Biochemist: What surface does this minibinder cover on its target, 3-hydroxydecanoyl-[acyl-carrier-protein] dehydratase from Pseudomonas putida?

The target sequence is MTKQHAFTREDLLRCSRGELFGPGNAQLPAPNMLMVDRITHISEEGGKYGKGELVAELDINPDLWFFACHFEGDPVMPGCLGLDAMWQLVGFFLGWQGLPGRGRALGSGEVKFFGQVLPEAKKVTYNIHIKRVLKGKLNMAIADGSVSVDGREIYTAEGLRVGVFTSTDNF

The 68-residue starting binder is SREITFRVLSAEDEQSPDNFRLVMTIEMPDGSKYDVVIYSDNGKVGLKLYDENGRELPDGLSALFRVN

The predicted pose of the binder on its target:
């Protein structure tokens, strides 16, 4: 059986419960913080560096919780939730490769926000280009990413860093 | 158009069934640093910005992250 190269929302919810990669491994956030509805494509050799890529989507509608509170009377998706989604996807990639441990965002290089997701939007698309996977005492990935809304790019991030850590790595 | 640029020097997250917290230390192009806190606490979401001394800046980075 070859690796799965697309994941439905149900698959991602299983990941959020630790049921996709197993306990103690990469795990997406609980549903209110899960900013990805599906992964439409994931590969080990795609992307602009030839070292892996993910394409993922979030469906937008006015009833999403953050529009009610961010901000009352002036709803917009917080830009940092889109940034966090990109880290979530890089962590997913590490778990998908079979690397053990829970994921942690470690930081990034340059991040640019230059557009907004408003309640009238239909779909956010994430594009992740894996630049490097480091395997050893620390398992981590370095990636570039972008966020688009309805086909228009609104965020870029360079040098997203995510590691996976087991309980023994905490020593 | 308006554009926000920064680097993320470090990040740390915590989550539980009822709560999420992401703290990141960012660096603006002028070298100034801030802690950005995103949290969900029993369905309430917040974005908070703190300076290097831990003082909250109430109108700060929330406005930056909504810029278009």
């Amino acid at each position: 059986m070859t690796k799965q190269h697309a994941f439905t929302r149900e698959d991602l919810l299983r990941c959020s419960r630790g049921e996709l990669f197993g306990p103690g491994n990469a795990q997406l956030p609980a549903p209110n913080m899960l900013m990805v509805d599906r992964i439409t494509h994931i590969s080990e050799e795609g992307g602009k560096y030839g070292k892996g890529e993910l394409v993922a989507e979030l469906d937008i509608n006015p009833d999403l919780w953050f529009f009610a509170c961010h901000f009352e009377g002036d709803p917009v998706m917080p830009g940092c939730l889109g940034l966090d989604a990109m880290w979530q996807l890089v962590g997913f990639f590490l778990g998908w490769q079979g690397l053990p441990g829970r994921g942690r965002a470690l930081g990034s290089g340059e991040v640019k926000f230059f557009g907004q997701v408003l309640p009238e939007a239909k779909k956010v698309t994430y594009n992740i280009h894996i630049k490097r996977v480091l395997k050893g005492k620390l398992n981590m990935a370095i990636a570039d990413g972008s966020v688009s809304v309805d086909g228009r790019e609104i965020y870029t991030a360079e040098g997203l860093r995510v590691g996976v850590f087991t309980s023994t790595d905490n020593f | 158009s308006r554009e926000i640029t920064f680097r993320v020097l470090s990040a740390e997250d915590e989550q539980s069934p009822d709560n999420f917290r992401l703290v990141m230390t960012i660096e603006m192009p002028d070298g100034s640093k801030y802690d950005v806190v995103i949290y969900s606490d029993n369905g309430k979401v917040g974005l908070k910005l703190y300076d290097e001394n831990g003082r909250e800046l109430p109108d700060g980075l929330s406005a930056l992250f909504r810029v278009n």

Structural biologist: Its first strand pairs with the target strand running through S108, V111 and F113, while its side chains cover target helix residues C80, L83, D84 and W87 and nearby loops. All structures and binding outcomes here are computed, and none comes from an assay.

Biochemist: What does F6N/R7L/F65L do to the binder?

Structural biologist: In the first strand, F6 contacts target L83, V111 and F113, and R7 lies against target G109. F65, in the helix, meets target C80 and F113. The predicted effect is strongly negative, with no reliable placement of the binder. Losing two aromatic rings may hollow out the interface, though no single mutation can be blamed.

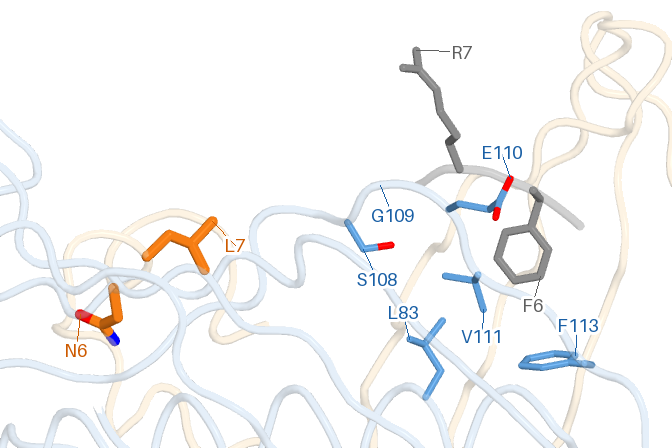
F6N/R7L overlaid on the parent's pose near target L83, V111 and F113, with old side chains gray, new ones orange and target residues blue. These views use one predicted model apiece and draw its polar contacts as dashes; the description keeps to bonds found in a majority of the models.

Biochemist: And S62R, in the helix?

Structural biologist: S62 has no lasting contact with the target. The mutation is expected to help greatly, and this candidate becomes the parent sequence. R62 rests against target F71 and forms a salt bridge with target D74, and binder L61 also gains contact with that ring. Arginine's reach and charge probably suit this aromatic, acidic loop.

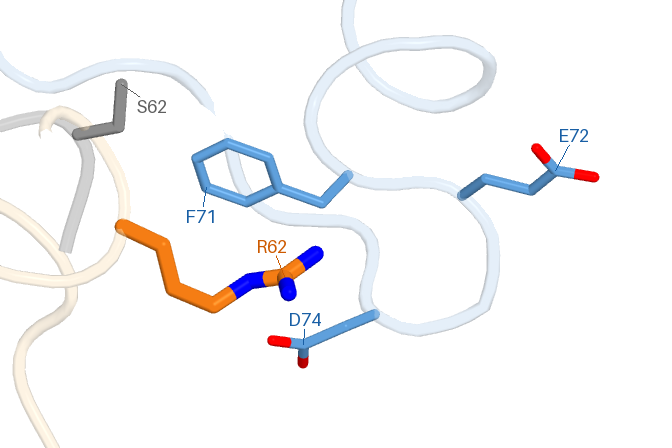
S62R beside target F71, E72 and D74.

Biochemist: What about S40D?

Structural biologist: S40, in the third strand, hydrogen-bonds to target N32 and touches target M33. The candidate is a much better predicted binder, so D40 is carried forward. It keeps both contacts, while binder V45 gains one with target N32. Aspartate may accept the hydrogen bond more favorably, but the contacts hardly explain so large a gain.

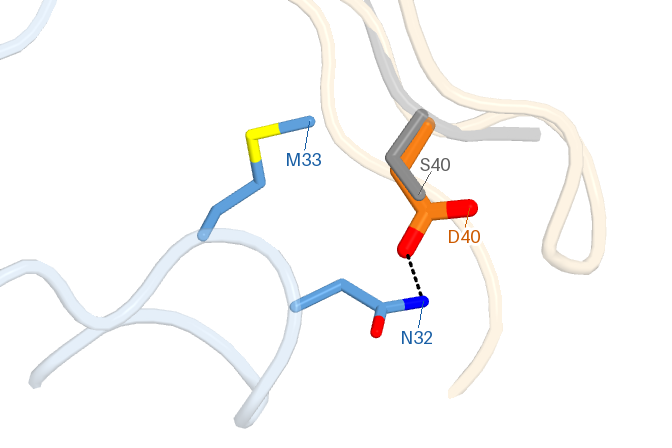
S40D beside target N32 and M33.

Biochemist: How does I4F fare?

Structural biologist: I4 pairs its backbone with target F113. The change is predicted to be highly deleterious. F4 keeps that bond and lies against the same residue, while binder E3 loses target K112. Perhaps the ring disturbs this end of the strand.

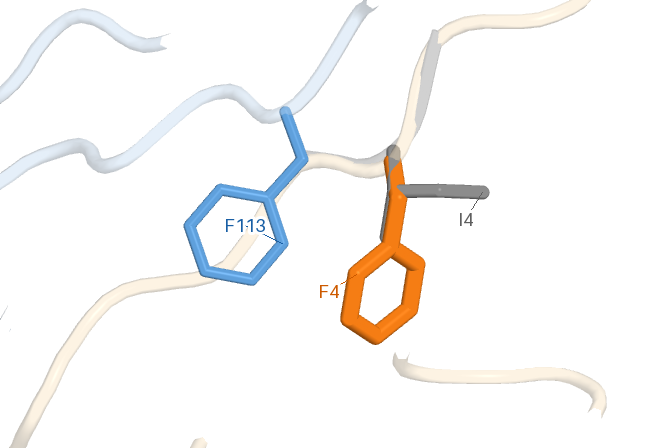
I4F beside target F113.

Biochemist: What happens with A11T/E14F/F20Y?

Structural biologist: A11 contacts target W87, A105 and L106, with a backbone bond to the last. E14 has no steady partner, and second-strand F20 touches target P29 and M33. The predicted effect is positive, and all three join the parent sequence. T11 gives up target L106 but hydrogen-bonds to the backbone of target A105. Y20 adds a hydrogen bond to target D84, and F14 remains unengaged. The new hydroxyls plausibly help, though neither is isolated.

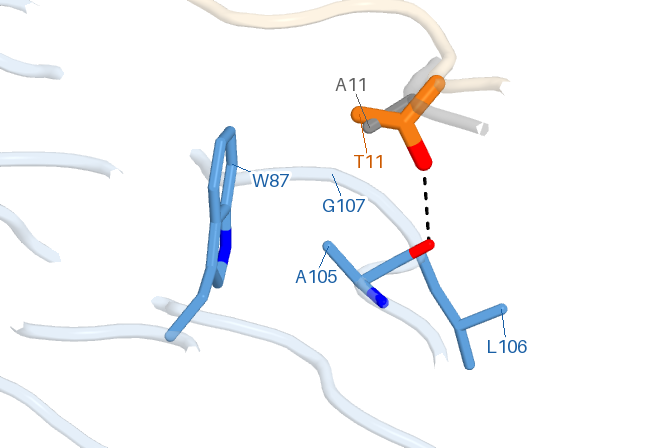
A11T among target W87, A105, L106 and G107.

Biochemist: And E3Y, in the opening loop?

Structural biologist: E3 lies against target K112 and F114. Tyrosine is expected to hurt. It retains only the F114 contact, suggesting that an acid better suits the neighboring target lysine.

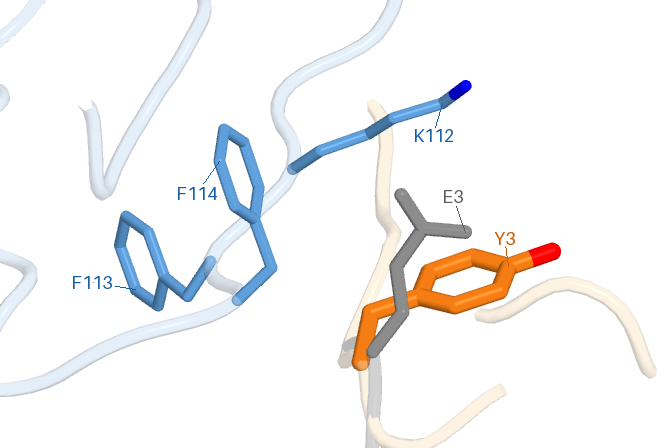
E3Y near target K112, F113 and F114.

Biochemist: What about T11V/D13F/V67L?

Structural biologist: T11 bonds to the backbone of target A105, D13 forms a salt bridge with target R104, and V67, in the tail, contacts target F113 through Q116. This is a poorer predicted binder. V11 still packs but lacks the hydrogen bond, F13 only grazes the target, and L67 disengages. Any of these losses could contribute.

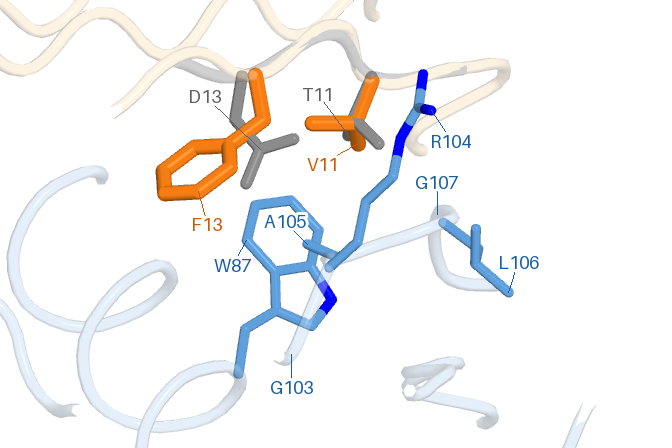
T11V/D13F near target W87, R104 and A105.

Biochemist: How about S10E?

Structural biologist: S10, in the first strand, just brushes target L106. The predicted effect is negative. Glutamate's contact is equally faint, so the contacts offer no explanation.

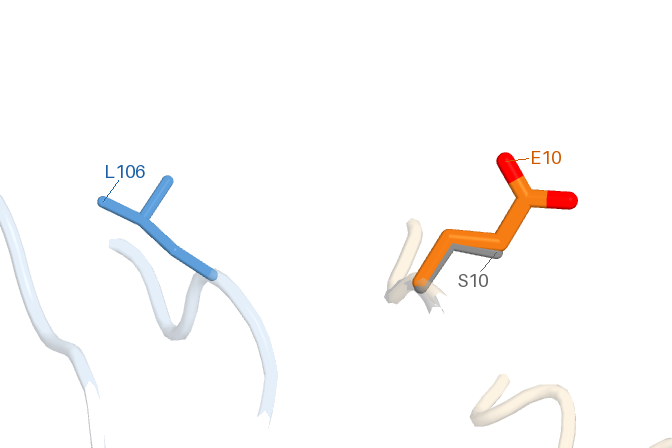
S10E beside target L106.

Biochemist: What does R7F/V8T/G46M do?

Structural biologist: R7 touches target G109. V8 nestles against target W87 and G107 and pairs its backbone with target S108, while fourth-strand G46 skims target W65. The combination is expected to hurt badly, and no dependable binding geometry emerges. A hydroxyl at position 8 or bulk at 46 might interfere, but their effects cannot be separated.

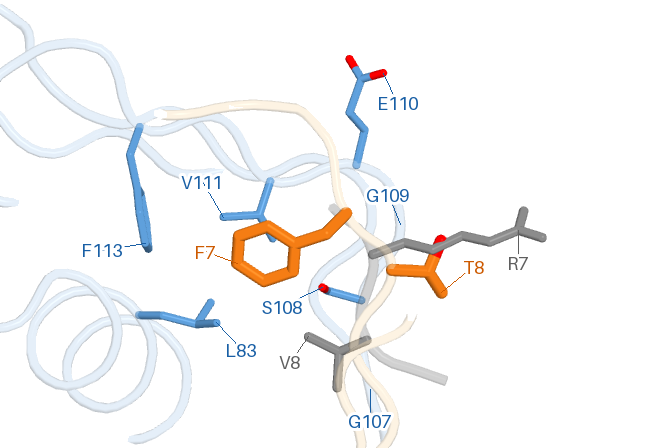
R7F/V8T overlaid on the parent's pose near target G107, S108 and G109.

Biochemist: And V8H alone?

Structural biologist: It replaces that same valine beside target W87 and G107. The candidate is a far poorer predicted binder, with its position on the target uncertain. This spot probably needs a compact, nonpolar side chain for the strands to pair.

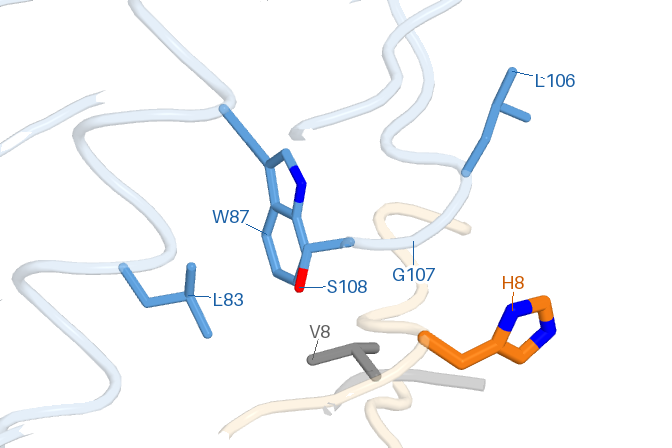
V8H overlaid on the parent's pose near target W87, G107 and S108.

Biochemist: What about R2M?

Structural biologist: R2, in the opening loop, only grazes target F113 and F114. The predicted effect is strongly negative. M2 grazes them too, but binder V67 loses target F113 and G115. The damage may be indirect, and its size is unexplained.

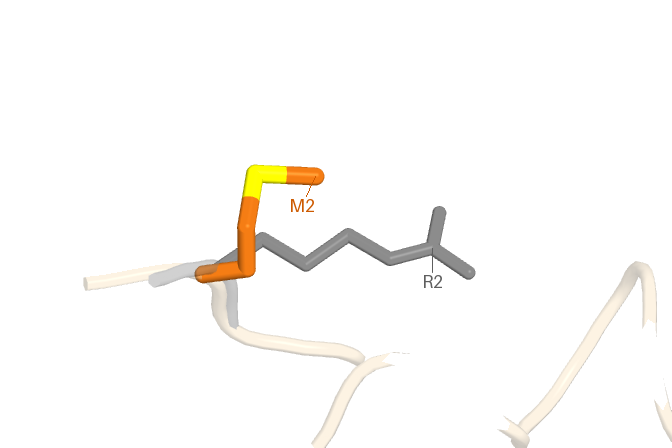
R2M, with no target residue near enough to draw.

Biochemist: How does Y20F/I38A/Y39R turn out?

Structural biologist: Y20 contacts target P29 and M33 and bonds to target D84. In the third strand, I38 sits against target M33, C80 and L81, while Y39 scarcely reaches that methionine. The set is predicted to be severely deleterious and yields no trustworthy complex. Removing the hydroxyl and shrinking the isoleucine are both plausible causes.

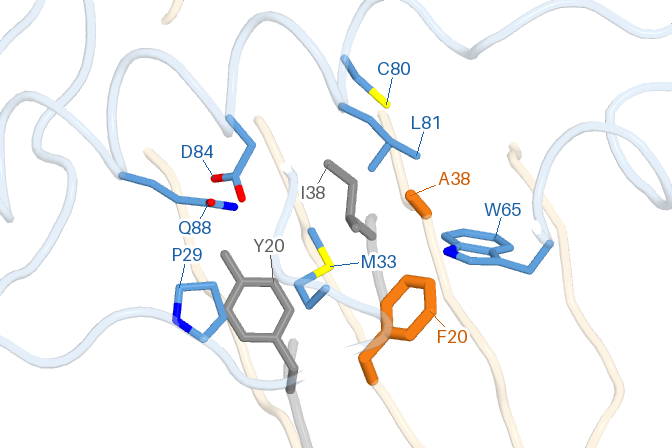
Y20F/I38A among target P29, M33, C80, L81 and D84.

Biochemist: And N68L, at the binder's C-terminus?

Structural biologist: N68 lightly touches target Q116. Leucine is expected to hurt considerably. It makes backbone bonds to target G79 and C80 and contacts target C80 and F113, but binder E3, M24 and L61 lose target K112, L83 and F71, respectively. The tail seems to gain its new seat at the expense of other contacts.

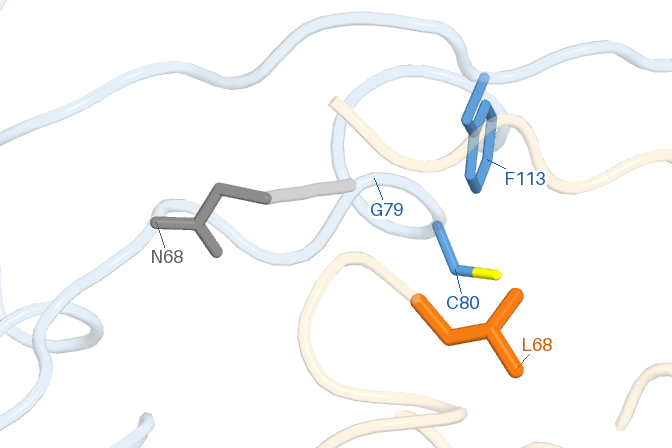
N68L near target G79, C80 and F113, with the old binder overlaid on the new pose.

Biochemist: What about V8M/V45Y/G46W?

Structural biologist: V8 adjoins target W87, V45 contacts target N32, M33 and W65, and G46 skims that last tryptophan. Predicted binding is far poorer, with no convincing arrangement of the complex. All three residues grow, so crowding is a reasonable guess.

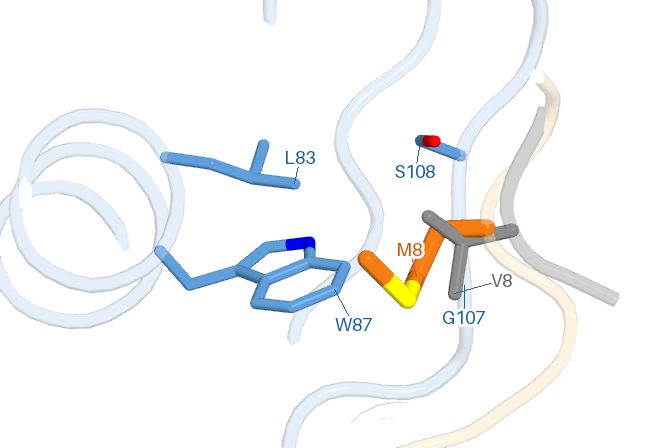
V8M near target L83, W87, G107 and S108.

Biochemist: What comes of R7E/L22E/F65M?

Structural biologist: R7 touches target G109, second-strand L22 covers target D84 and W87, and F65 meets target C80 and F113. The predicted effect is large and negative. E7 keeps its contact, but E22 puts a negative charge beside target D84, binder Y20 loses its bond there, and M65 hardly reaches its partners. Repulsion and looser packing probably both contribute.

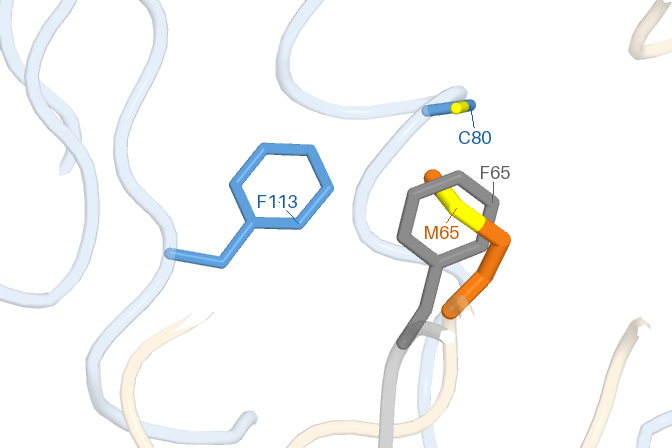
F65M beside target C80 and F113.

Biochemist: And T5S?

Structural biologist: T5, in the first strand, lies against target E110 and K112. The mutation is predicted to be neutral, and the parent sequence keeps threonine. Serine trades that packing for a hydrogen bond to target E110, apparently an even exchange.

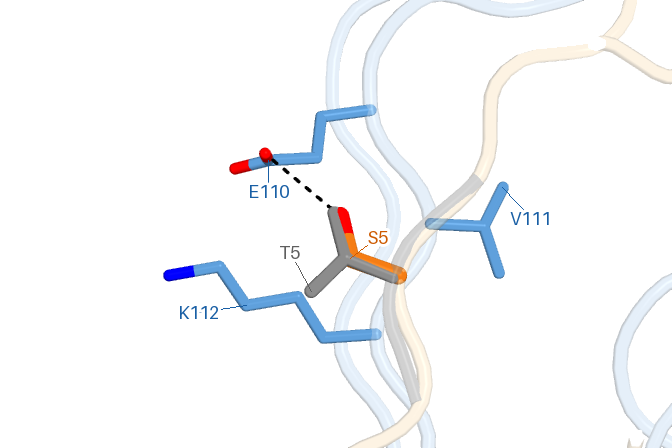
T5S near target E110, V111 and K112.

Biochemist: How about V8S/V45L/F65A?

Structural biologist: V8 contacts target W87 and G107, V45 target N32, M33 and W65, and F65 target C80 and F113. Together the mutations are expected to hurt greatly, and the binder cannot be placed with confidence. Lost nonpolar surface at positions 8 and 65 would fit their other variants.

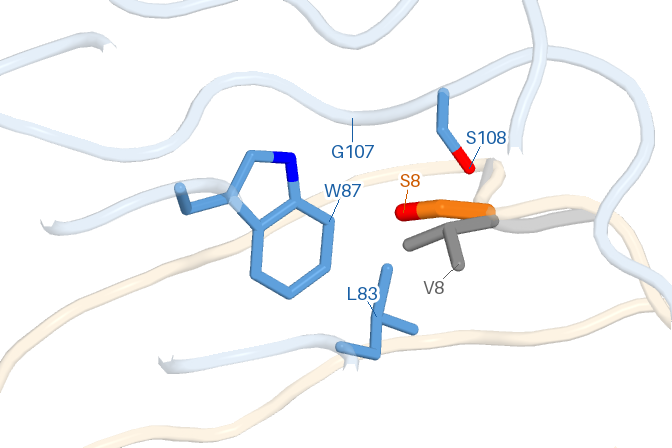
V8S overlaid on the parent's pose near target L83, W87 and S108.

Biochemist: What does R2L/F6Y/L61D do?

Structural biologist: R2 brushes target F113 and F114, F6 contacts target L83, V111 and F113, and L61 rests on target F71. The combination is predicted to be deleterious. L2 stays peripheral, Y6 keeps its backbone bond to target V111 but loses the packing there, and D61 leaves target F71. Added polarity may suit these nonpolar patches poorly.

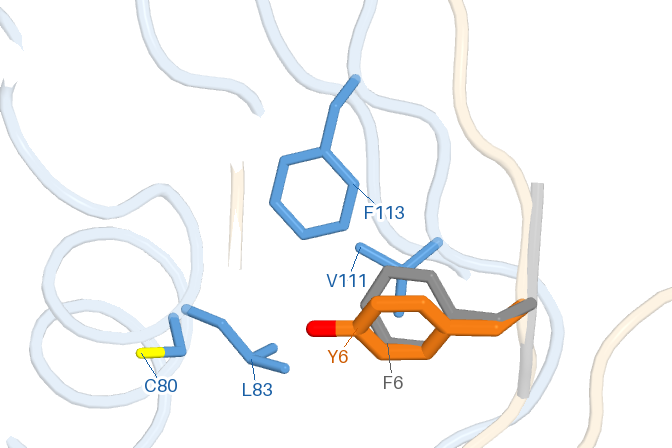
F6Y among target C80, L83, V111 and F113.

Biochemist: Which candidate is best overall?

Structural biologist: The one carrying A11T/E14F/F20Y/S40D/S62R, a far better predicted binder than the start, with a confidently modelled interface.

Its sequence is SREITFRVLSTEDFQSPDNYRLVMTIEMPDGSKYDVVIYDDNGKVGLKLYDENGRELPDGLRALFRVN

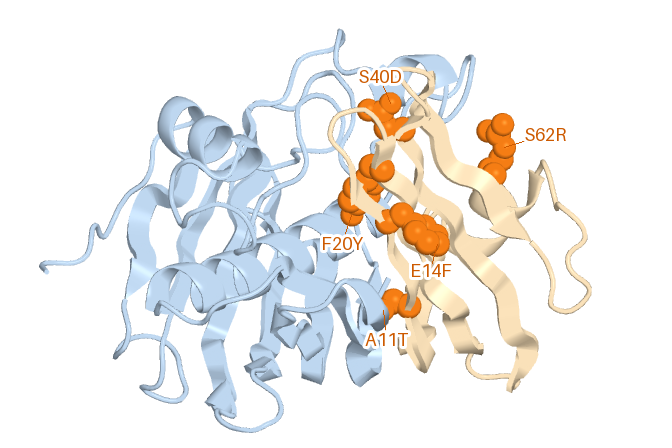
The final complex, with the target pale blue, the binder pale orange and side chains that differ from the start as orange spheres.

Biochemist: So what does this target want from a binder?

Structural biologist: The predictions favor a paired first strand with isoleucine at binder position 4, phenylalanine at 6 and compact valine at 8, backed by nonpolar L22, I38, V45 and F65. Around that core, they favor binder R62 at target F71 and D74, and binder D40 at target N32. Binder T11, D13 and Y20 supply polar partners for target A105, R104 and D84, although their support, like that for most of the core, comes from combined mutations.

They disfavor polar or larger residues at binder position 8 and, less certainly, an acid facing target D84 or a smaller side chain at binder position 65. They also favor keeping the binder's R2, E3 and N68, since changes at either end can cost contacts elsewhere.